# Designing a minibinder against BamE

The target is the outer membrane protein assembly factor BamE, from Pseudomonadota.

Target sequence: MARAPLLALSALLLAGCINMSSPTKLAPGASAEAIRAQLGEPTGRYALPGGLTRLEYARGPYGRETWMLDVDANGALVAATQVLVEANFNTIKAGMTRDELLRTLGRPSRVGFVGWQNQTVWNYRYSSPFCQWFQVGLSQAGIVEDTGYGPDPLCDDDDRPMMGLVWRHR

Starting binder: DEELEIAIEILDQMIEELEKMMEKYKNLPEEMQEAIELAEEGKMSEEDAQMDIEALKEEYEEMKKDLEALKKMRDEAEELLKQ

Folding the sequences together gives this model.
């Protein structure tokens, strides 16, 4: 047992206070009760093939992590995935519907409108090493038209050399 | 004592970063109203506008809670350093 100093323990607890509890302590087969006790109510719920239900947990202030927990008909955990990563962003293609986008990435951090393109833009903040967020342009019919990355307005502080380099996208 | 000083320095950095982020939300009521107006003009669905407004509100309220918690922990660490 580490005799961590009170403040080192406080710093670890602070990290927990800033972010919701991680589902990494939940193993496949965890009961619905265990899931709810650790993570609370989901922020979204989606039907999947095979009788599975996908529970969305948009975790953390600032939207940097979203966990998708797939559960079976009894509510027992089958899989848990952090979906806000570039590998998963690369699967978002033109033609995807709004509902498919929600089921894949969950709720966005921000929704905007770009007049000259007549698009609704869904912005996904994530743990980016380059101070950027993932953007999905949707038609007025709710169909993905394009995707890209742009500067995240919350992390564009150029006055911090180390953090500024990361947040300046290069 | 060195651990307390390190913890205070970390907390000060986290507080400063969070305050800078929260400054970006100083116009929150106007941003929520803009989402409402876009929906009223048909430029954004009502569902998307509601989703944006809820995300803004939740993010800001959580930042406020985190900032208060950080400041409390920093004050406690500073008090311990003085004993």
């Amino acid at each position: 047992m580490a005799r961590a100093p009170l403040l080192a323990l406080s710093a670890l607890l602070l990290a927990g206070c800033i972010n919701m509890s991680s589902p990494t302590k939940l193993a496949p087969g965890a009961s619905a009760e265990a899931i709810r006790a650790q993570l609370g109510e989901p922020t979204g719920r989606y039907a999947l093939p095979g009788g599975l239900t996908r529970l969305e947990y948009a975790r953390g202030p600032y939207g940097r992590e979203t966990w998708m927990l797939d559960v079976d008909a009894n509510g027992a955990l089958v899989a848990a995935t952090q979906v806000l990563v570039e590998a998963n962003f690369n699967t978002i293609k033109a033609g995807m519907t709004r509902d498919e986008l929600l089921r894949t990435l969950g709720r966005p951090s921000r929704v905007g409108f770009v007049g000259w393109q007549n698009q609704t833009v869904w912005n996904y903040r994530y743990s980016s090493p380059f101070c950027q967020w993932f953007q999905v342009g949707l038609s007025q019919a709710g169909i993905v038209e394009d995707t890209g990355y742009g500067p995240d307005p919350l992390c564009d502080d150029d006055d911090r050399p180390m953090m500024g380099l990361v947040w300046r996208h290069r | 004592d060195e651990e307390l000083e390190i913890a205070i320095e970390i907390l000060d950095q986290m507080i400063e970063e969070l305050e800078k982020m929260m400054e970006k939300y100083k116009n929150l009521p106007e941003e929520m109203q803009e989402a409402i107006e876009l929906a009223e003009e048909g430029k954004m669905s009502e569902e998307d506008a509601q989703m944006d407004i809820e995300a803004l509100k939740e993010e800001y309220e959580e930042m406020k809670k985190d900032l208060e918690a950080l400041k409390k922990m920093r004050d406690e660490a500073e008090e311990l350093l003085k004993q």

Every structure and outcome here is a computational prediction, not a laboratory measurement.

## Around the target's Arg98 and Val111

The first mutant changes the binder's glutamine 13 to serine, aspartate 48 to alanine, methionine 51 to phenylalanine and leucine 56 to threonine. Predicted affinity falls sharply. In a shifted pose, Ala48 cannot keep the salt bridge to the target's Arg98, and positions 48 and 51 both leave its Trp122. These losses plausibly outweigh Thr56's new hydrogen bond to the target's Arg110.

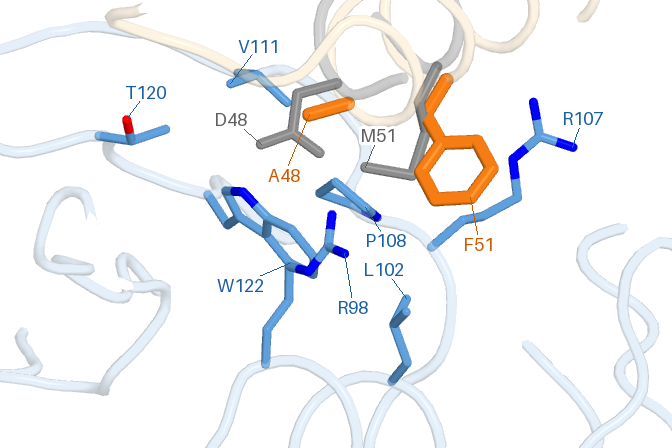
Methionine 51 to phenylalanine and aspartate 48 to alanine near Arg98, Pro108 and Trp122, with old side chains gray, new ones orange and target residues blue. The close-ups each come from a single predicted structure, whose polar contacts are dashed; the text follows the consensus of the predictions, so the two can differ.

With the starting design still the current lead, the next mutant takes glutamate 16 to phenylalanine, lysine 43 to glutamate, aspartate 52 to isoleucine and glutamate 62 to aspartate. Predicted affinity is far lower, and no reliable pose emerges. In the lead, Lys43 lies against the target's Phe113 and Asp52 pairs with its Arg110; disturbing either could contribute.

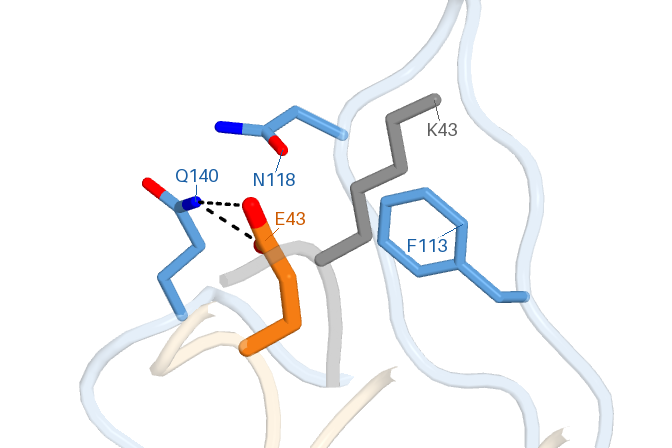
Lysine 43 to glutamate, with the target's Phe113 and Gln140.

Alanine 7 to isoleucine with leucine 18 to glutamine leaves predicted affinity about level. The binder shifts, Ile7 reaches the target's Leu9 and Ser10, and Gln18 hydrogen-bonds to the target's Tyr62 where leucine made a nonpolar contact. Neither mutation is kept.

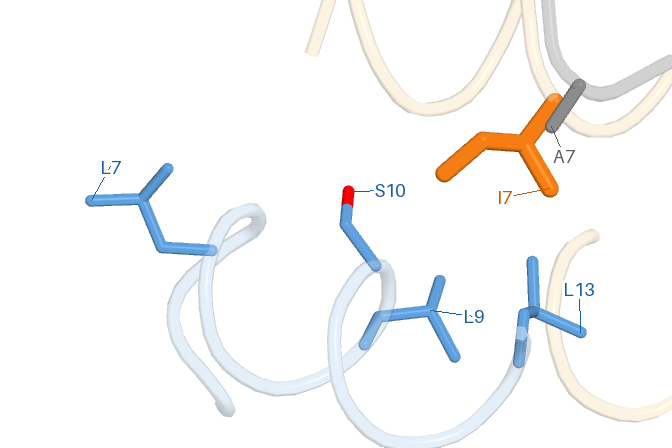
Alanine 7 to isoleucine, with the target's Leu9 and Ser10.

Changing lysine 43 to leucine, aspartate 48 to methionine, and leucines 56 and 70 to isoleucine is predicted to impair binding severely. The binder cannot be placed with confidence. Methionine has no charge to offer the target's Arg98, though the other mutations may share the blame.

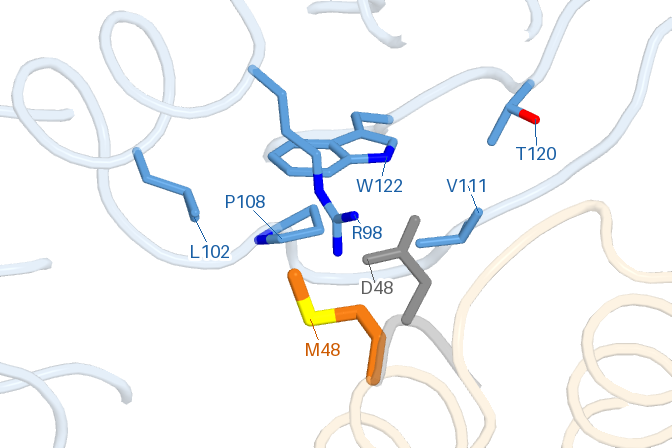
Aspartate 48 to methionine, with the target's Arg98 and Trp122.

## The target's Leu154 loop and neighboring strands

Leucine 11 to methionine with tyrosine 25 to leucine makes little difference to predicted affinity, and the lead stands. Met11 lets go of the target's Leu14, while Leu25 covers its Leu154 as tyrosine did, suggesting that this contact needs no aromatic ring.

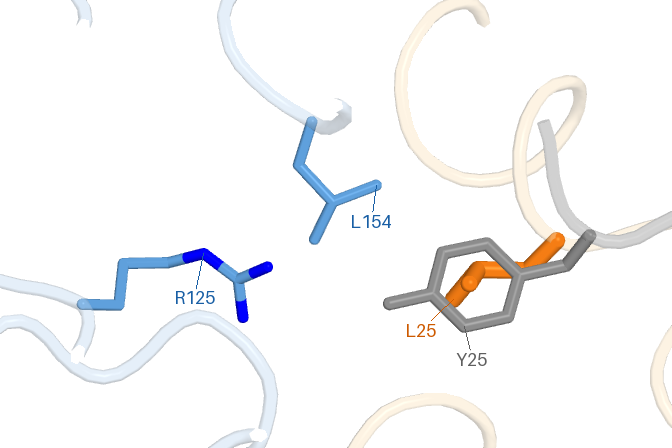
Tyrosine 25 to leucine, with the target's Arg125 and Leu154.

Next come leucine 4 to phenylalanine, aspartate 52 to isoleucine, methionine 63 to tyrosine and methionine 73 to histidine. Predicted affinity falls. Ile52 still touches the target's Val111 but forfeits the hydrogen bond to its backbone and the Arg110 salt bridge. The pose also moves, drawing the binder's Asp48 off the target's Trp122, so the cause may be distributed.

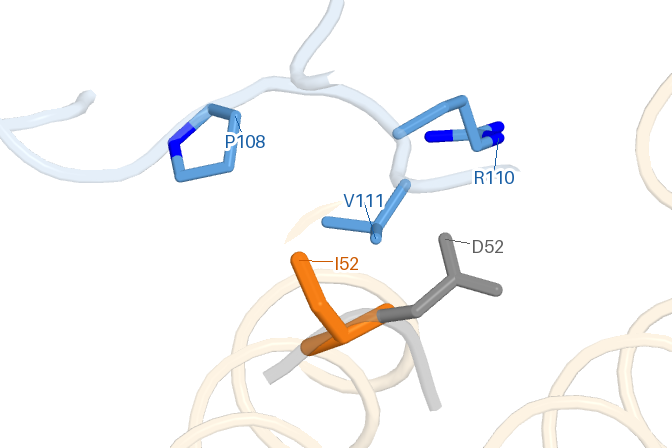
Aspartate 52 to isoleucine, with the target's Pro108, Arg110 and Val111.

For glutamine 13 to threonine, methionine 21 to leucine, aspartate 48 to histidine and alanine 55 to serine, predicted affinity is much lower. His48 sits against the target's Val111, Thr120 and Trp122 without bridging to Arg98, so filling this site seems a poor substitute for charge. Leu21 also trades the target's Leu154 for its Tyr62.

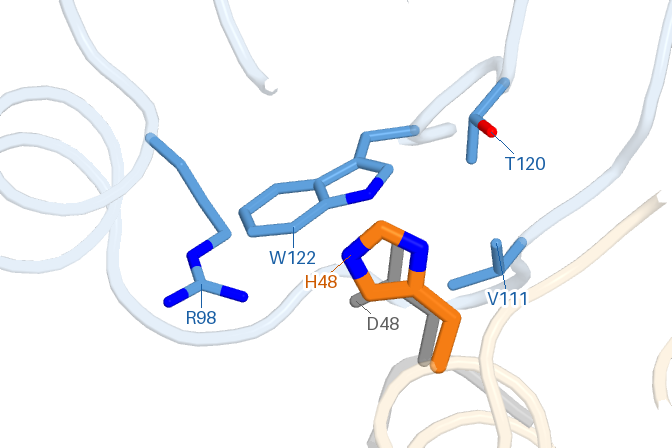
Aspartate 48 to histidine, with the target's Arg98, Thr120 and Trp122.

Lysine 24 to tyrosine with aspartate 52 to tryptophan is predicted to impair binding. Lysine's amine paired with the target's Asp156 and hydrogen-bonded to its Pro153 backbone; tyrosine only grazes that loop. Trp52 spreads over the target's Val111 to Phe113 but gives up Arg110, so both mutations remove a charge pair.

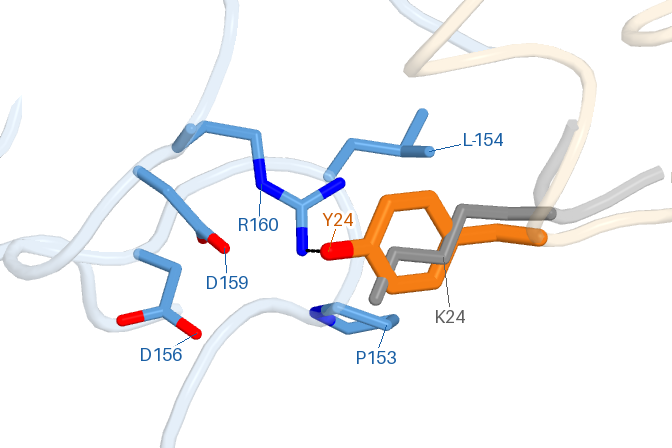
Lysine 24 to tyrosine, with the target's Pro153, Leu154 and Asp156.

Combining glutamate 17 to aspartate, aspartate 52 to methionine, alanine 55 to leucine and aspartate 66 to glutamate leaves predicted affinity essentially unchanged, so none is adopted. Met52 loses the bridge to the target's Arg110, but in the shifted pose Leu55 rests on that arginine and Pro108, perhaps compensating. Glu66 preserves the hydrogen bond to the target's Tyr62. Position 52's charge thus appears dispensable in some settings.

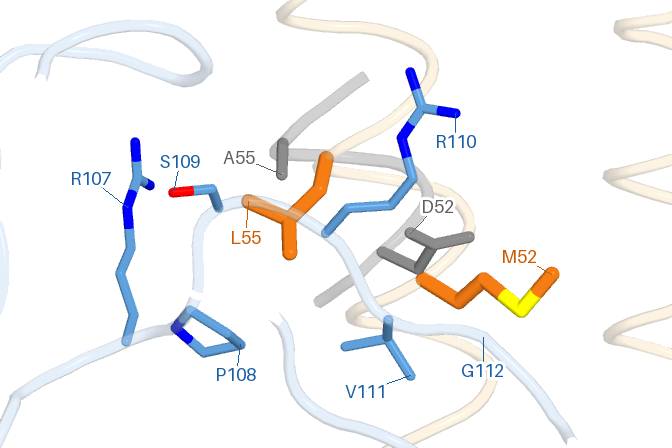
Alanine 55 to leucine and aspartate 52 to methionine, with the target's Pro108, Arg110 and Val111.

Leucine 4 to valine with aspartate 48 to glutamine brings a steep fall in predicted affinity. The binder shifts, Val4 loses the target's Leu7, and neutral Gln48 exchanges the target's Arg98 and Trp122 for Val111. Every replacement of Asp48 has accompanied a large predicted loss, which implicates its carboxylate, although it is never mutated alone.

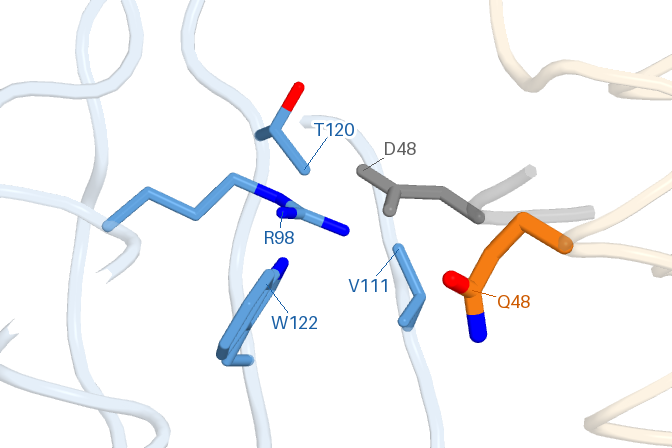
Aspartate 48 to glutamine, with the target's Arg98, Val111 and Trp122.

## The target's Phe113, Tyr62 and Arg110

With leucine 38 to isoleucine and lysine 43 to methionine, predicted affinity holds steady and the lead stays. Despite a shift, both residues keep the target's Phe113, and Ile38 adds its Val166 and Arg168. Met43 retains the backbone hydrogen bond to the target's Gln140, so lysine probably contributes its long hydrocarbon stem more than its charge.

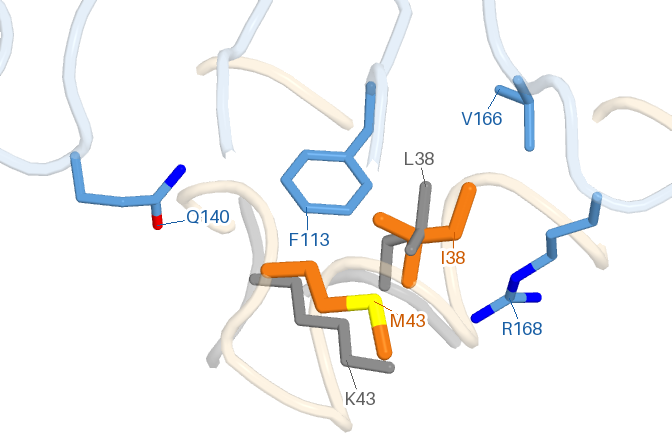
Lysine 43 to methionine and leucine 38 to isoleucine, with the target's Phe113, Gln140 and Val166.

Predicted affinity is lower for leucine 38 to methionine with aspartate 66 to asparagine. As the pose changes, Met38 only brushes the target's Phe113 and Asn66 loses the hydrogen bond to its Tyr62. An amide is a weaker acceptor than a carboxylate, but either mutation could be responsible.

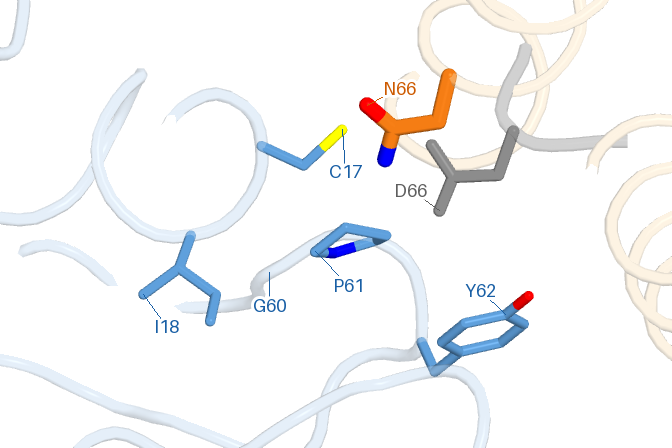
Aspartate 66 to asparagine, with the target's Pro61 and Tyr62.

Aspartate 52 to glutamate with leucine 80 to glutamate is predicted to improve binding, and this mutant becomes the current lead. One methylene longer, Glu52 keeps the bonds to the target's Arg110 and Val111 backbone while also lying along the arginine. The binder's Glu59 now pairs with Arg110 too. Position 80 makes no lasting target contact, so Glu52 is the likelier cause.

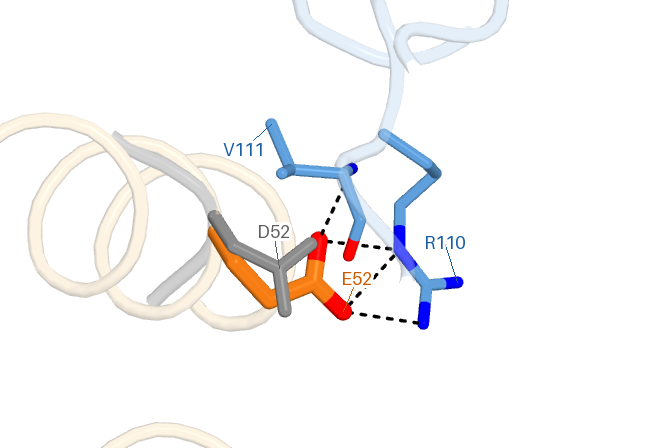
Aspartate 52 to glutamate, with the target's Arg110 and Val111.

On this background, leucine 38 to tyrosine, lysine 43 to isoleucine, glutamate 52 to tyrosine and alanine 69 to lysine lower predicted affinity drastically. No dependable pose remains to interpret. The mutant alters two residues facing the target's Phe113 and removes an acid facing its Arg110, which together may be too much.

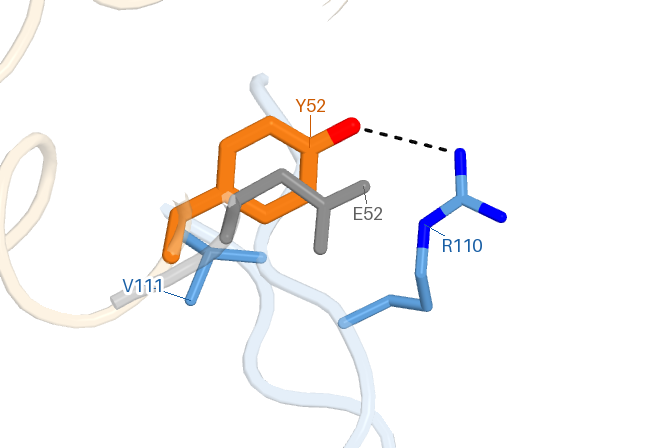
Glutamate 52 to tyrosine, with the target's Arg110 and Val111.

Glutamate 59 to tyrosine with methionine 73 to glutamine is predicted to impair binding. Tyr59 gains the target's Leu154 but sacrifices salt bridges to its Arg110 and Arg125, probably a poor exchange. In the altered pose, the binder's Met21 leaves Leu154, and Gln73 scarcely reaches the target's Leu12.

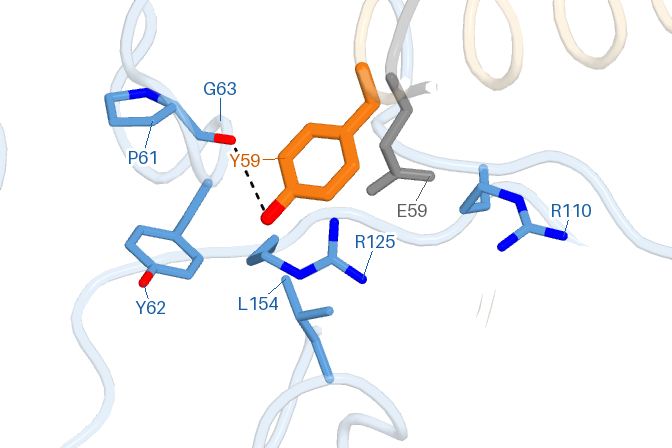
Glutamate 59 to tyrosine, with the target's Arg110, Arg125 and Leu154.

## The target's C-terminal helix

Alanine 7 and aspartate 12 to glutamate, with glutamate 17 and leucine 18 to valine, raise predicted affinity, and all four are carried forward. Val17 nestles against the target's Asp159, Met162 and Met163, and Val18 meets its Val166, where the lead's leucine had no stable contact. The binder shifts, and its Lys20 pairs with the target's Asp159. Neither new glutamate holds a contact, so the valines' fit to this largely nonpolar surface is the likelier explanation.

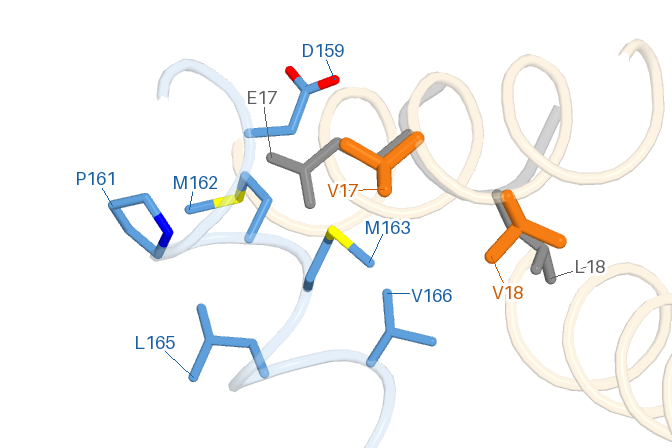
Glutamate 17 and leucine 18 to valine, with the target's Asp159, Met162, Met163 and Val166.

## What BamE wants from a binder

That last mutant is the best design overall, with a confidently modelled interface and higher predicted affinity than the start. It carries Glu7, Glu12, Val17, Val18, Glu52 and Glu80.

Final binder: DEELEIEIEILEQMIEVVEKMMEKYKNLPEEMQEAIELAEEGKMSEEDAQMEIEALKEEYEEMKKDLEALKKMRDEAEEELKQ

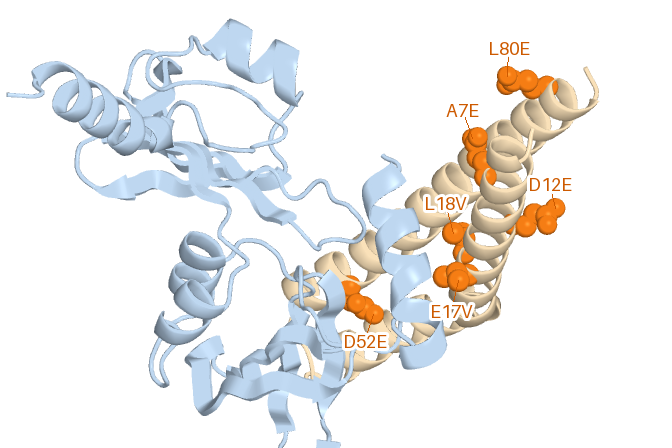
The final complex, with the target pale blue, the binder pale orange and side chains that differ from the start as orange spheres.

The predictions favor acids along the binder's second helix, facing the target's arginines: above all Asp48 for Arg98, then Glu52 for Arg110 and Glu59 for Arg110 and Arg125. An acid at 66 suits the target's Tyr62. On the first helix, they favor Lys20 and Lys24 opposite the target's Asp159 and Asp156, and small nonpolar side chains at 17 and 18 against its Met162 to Val166. The target's Phe113 accepts leucine or isoleucine at 38 and a long, unbranched residue at 43, while Met51 covers its Trp122.

Since mutations always come in groups, these assignments are inferences. The predictions argue against replacing Asp48, putting aromatic rings in place of the charges at 24, 52 or 59, or counting on extra nonpolar contact to repay a lost salt bridge.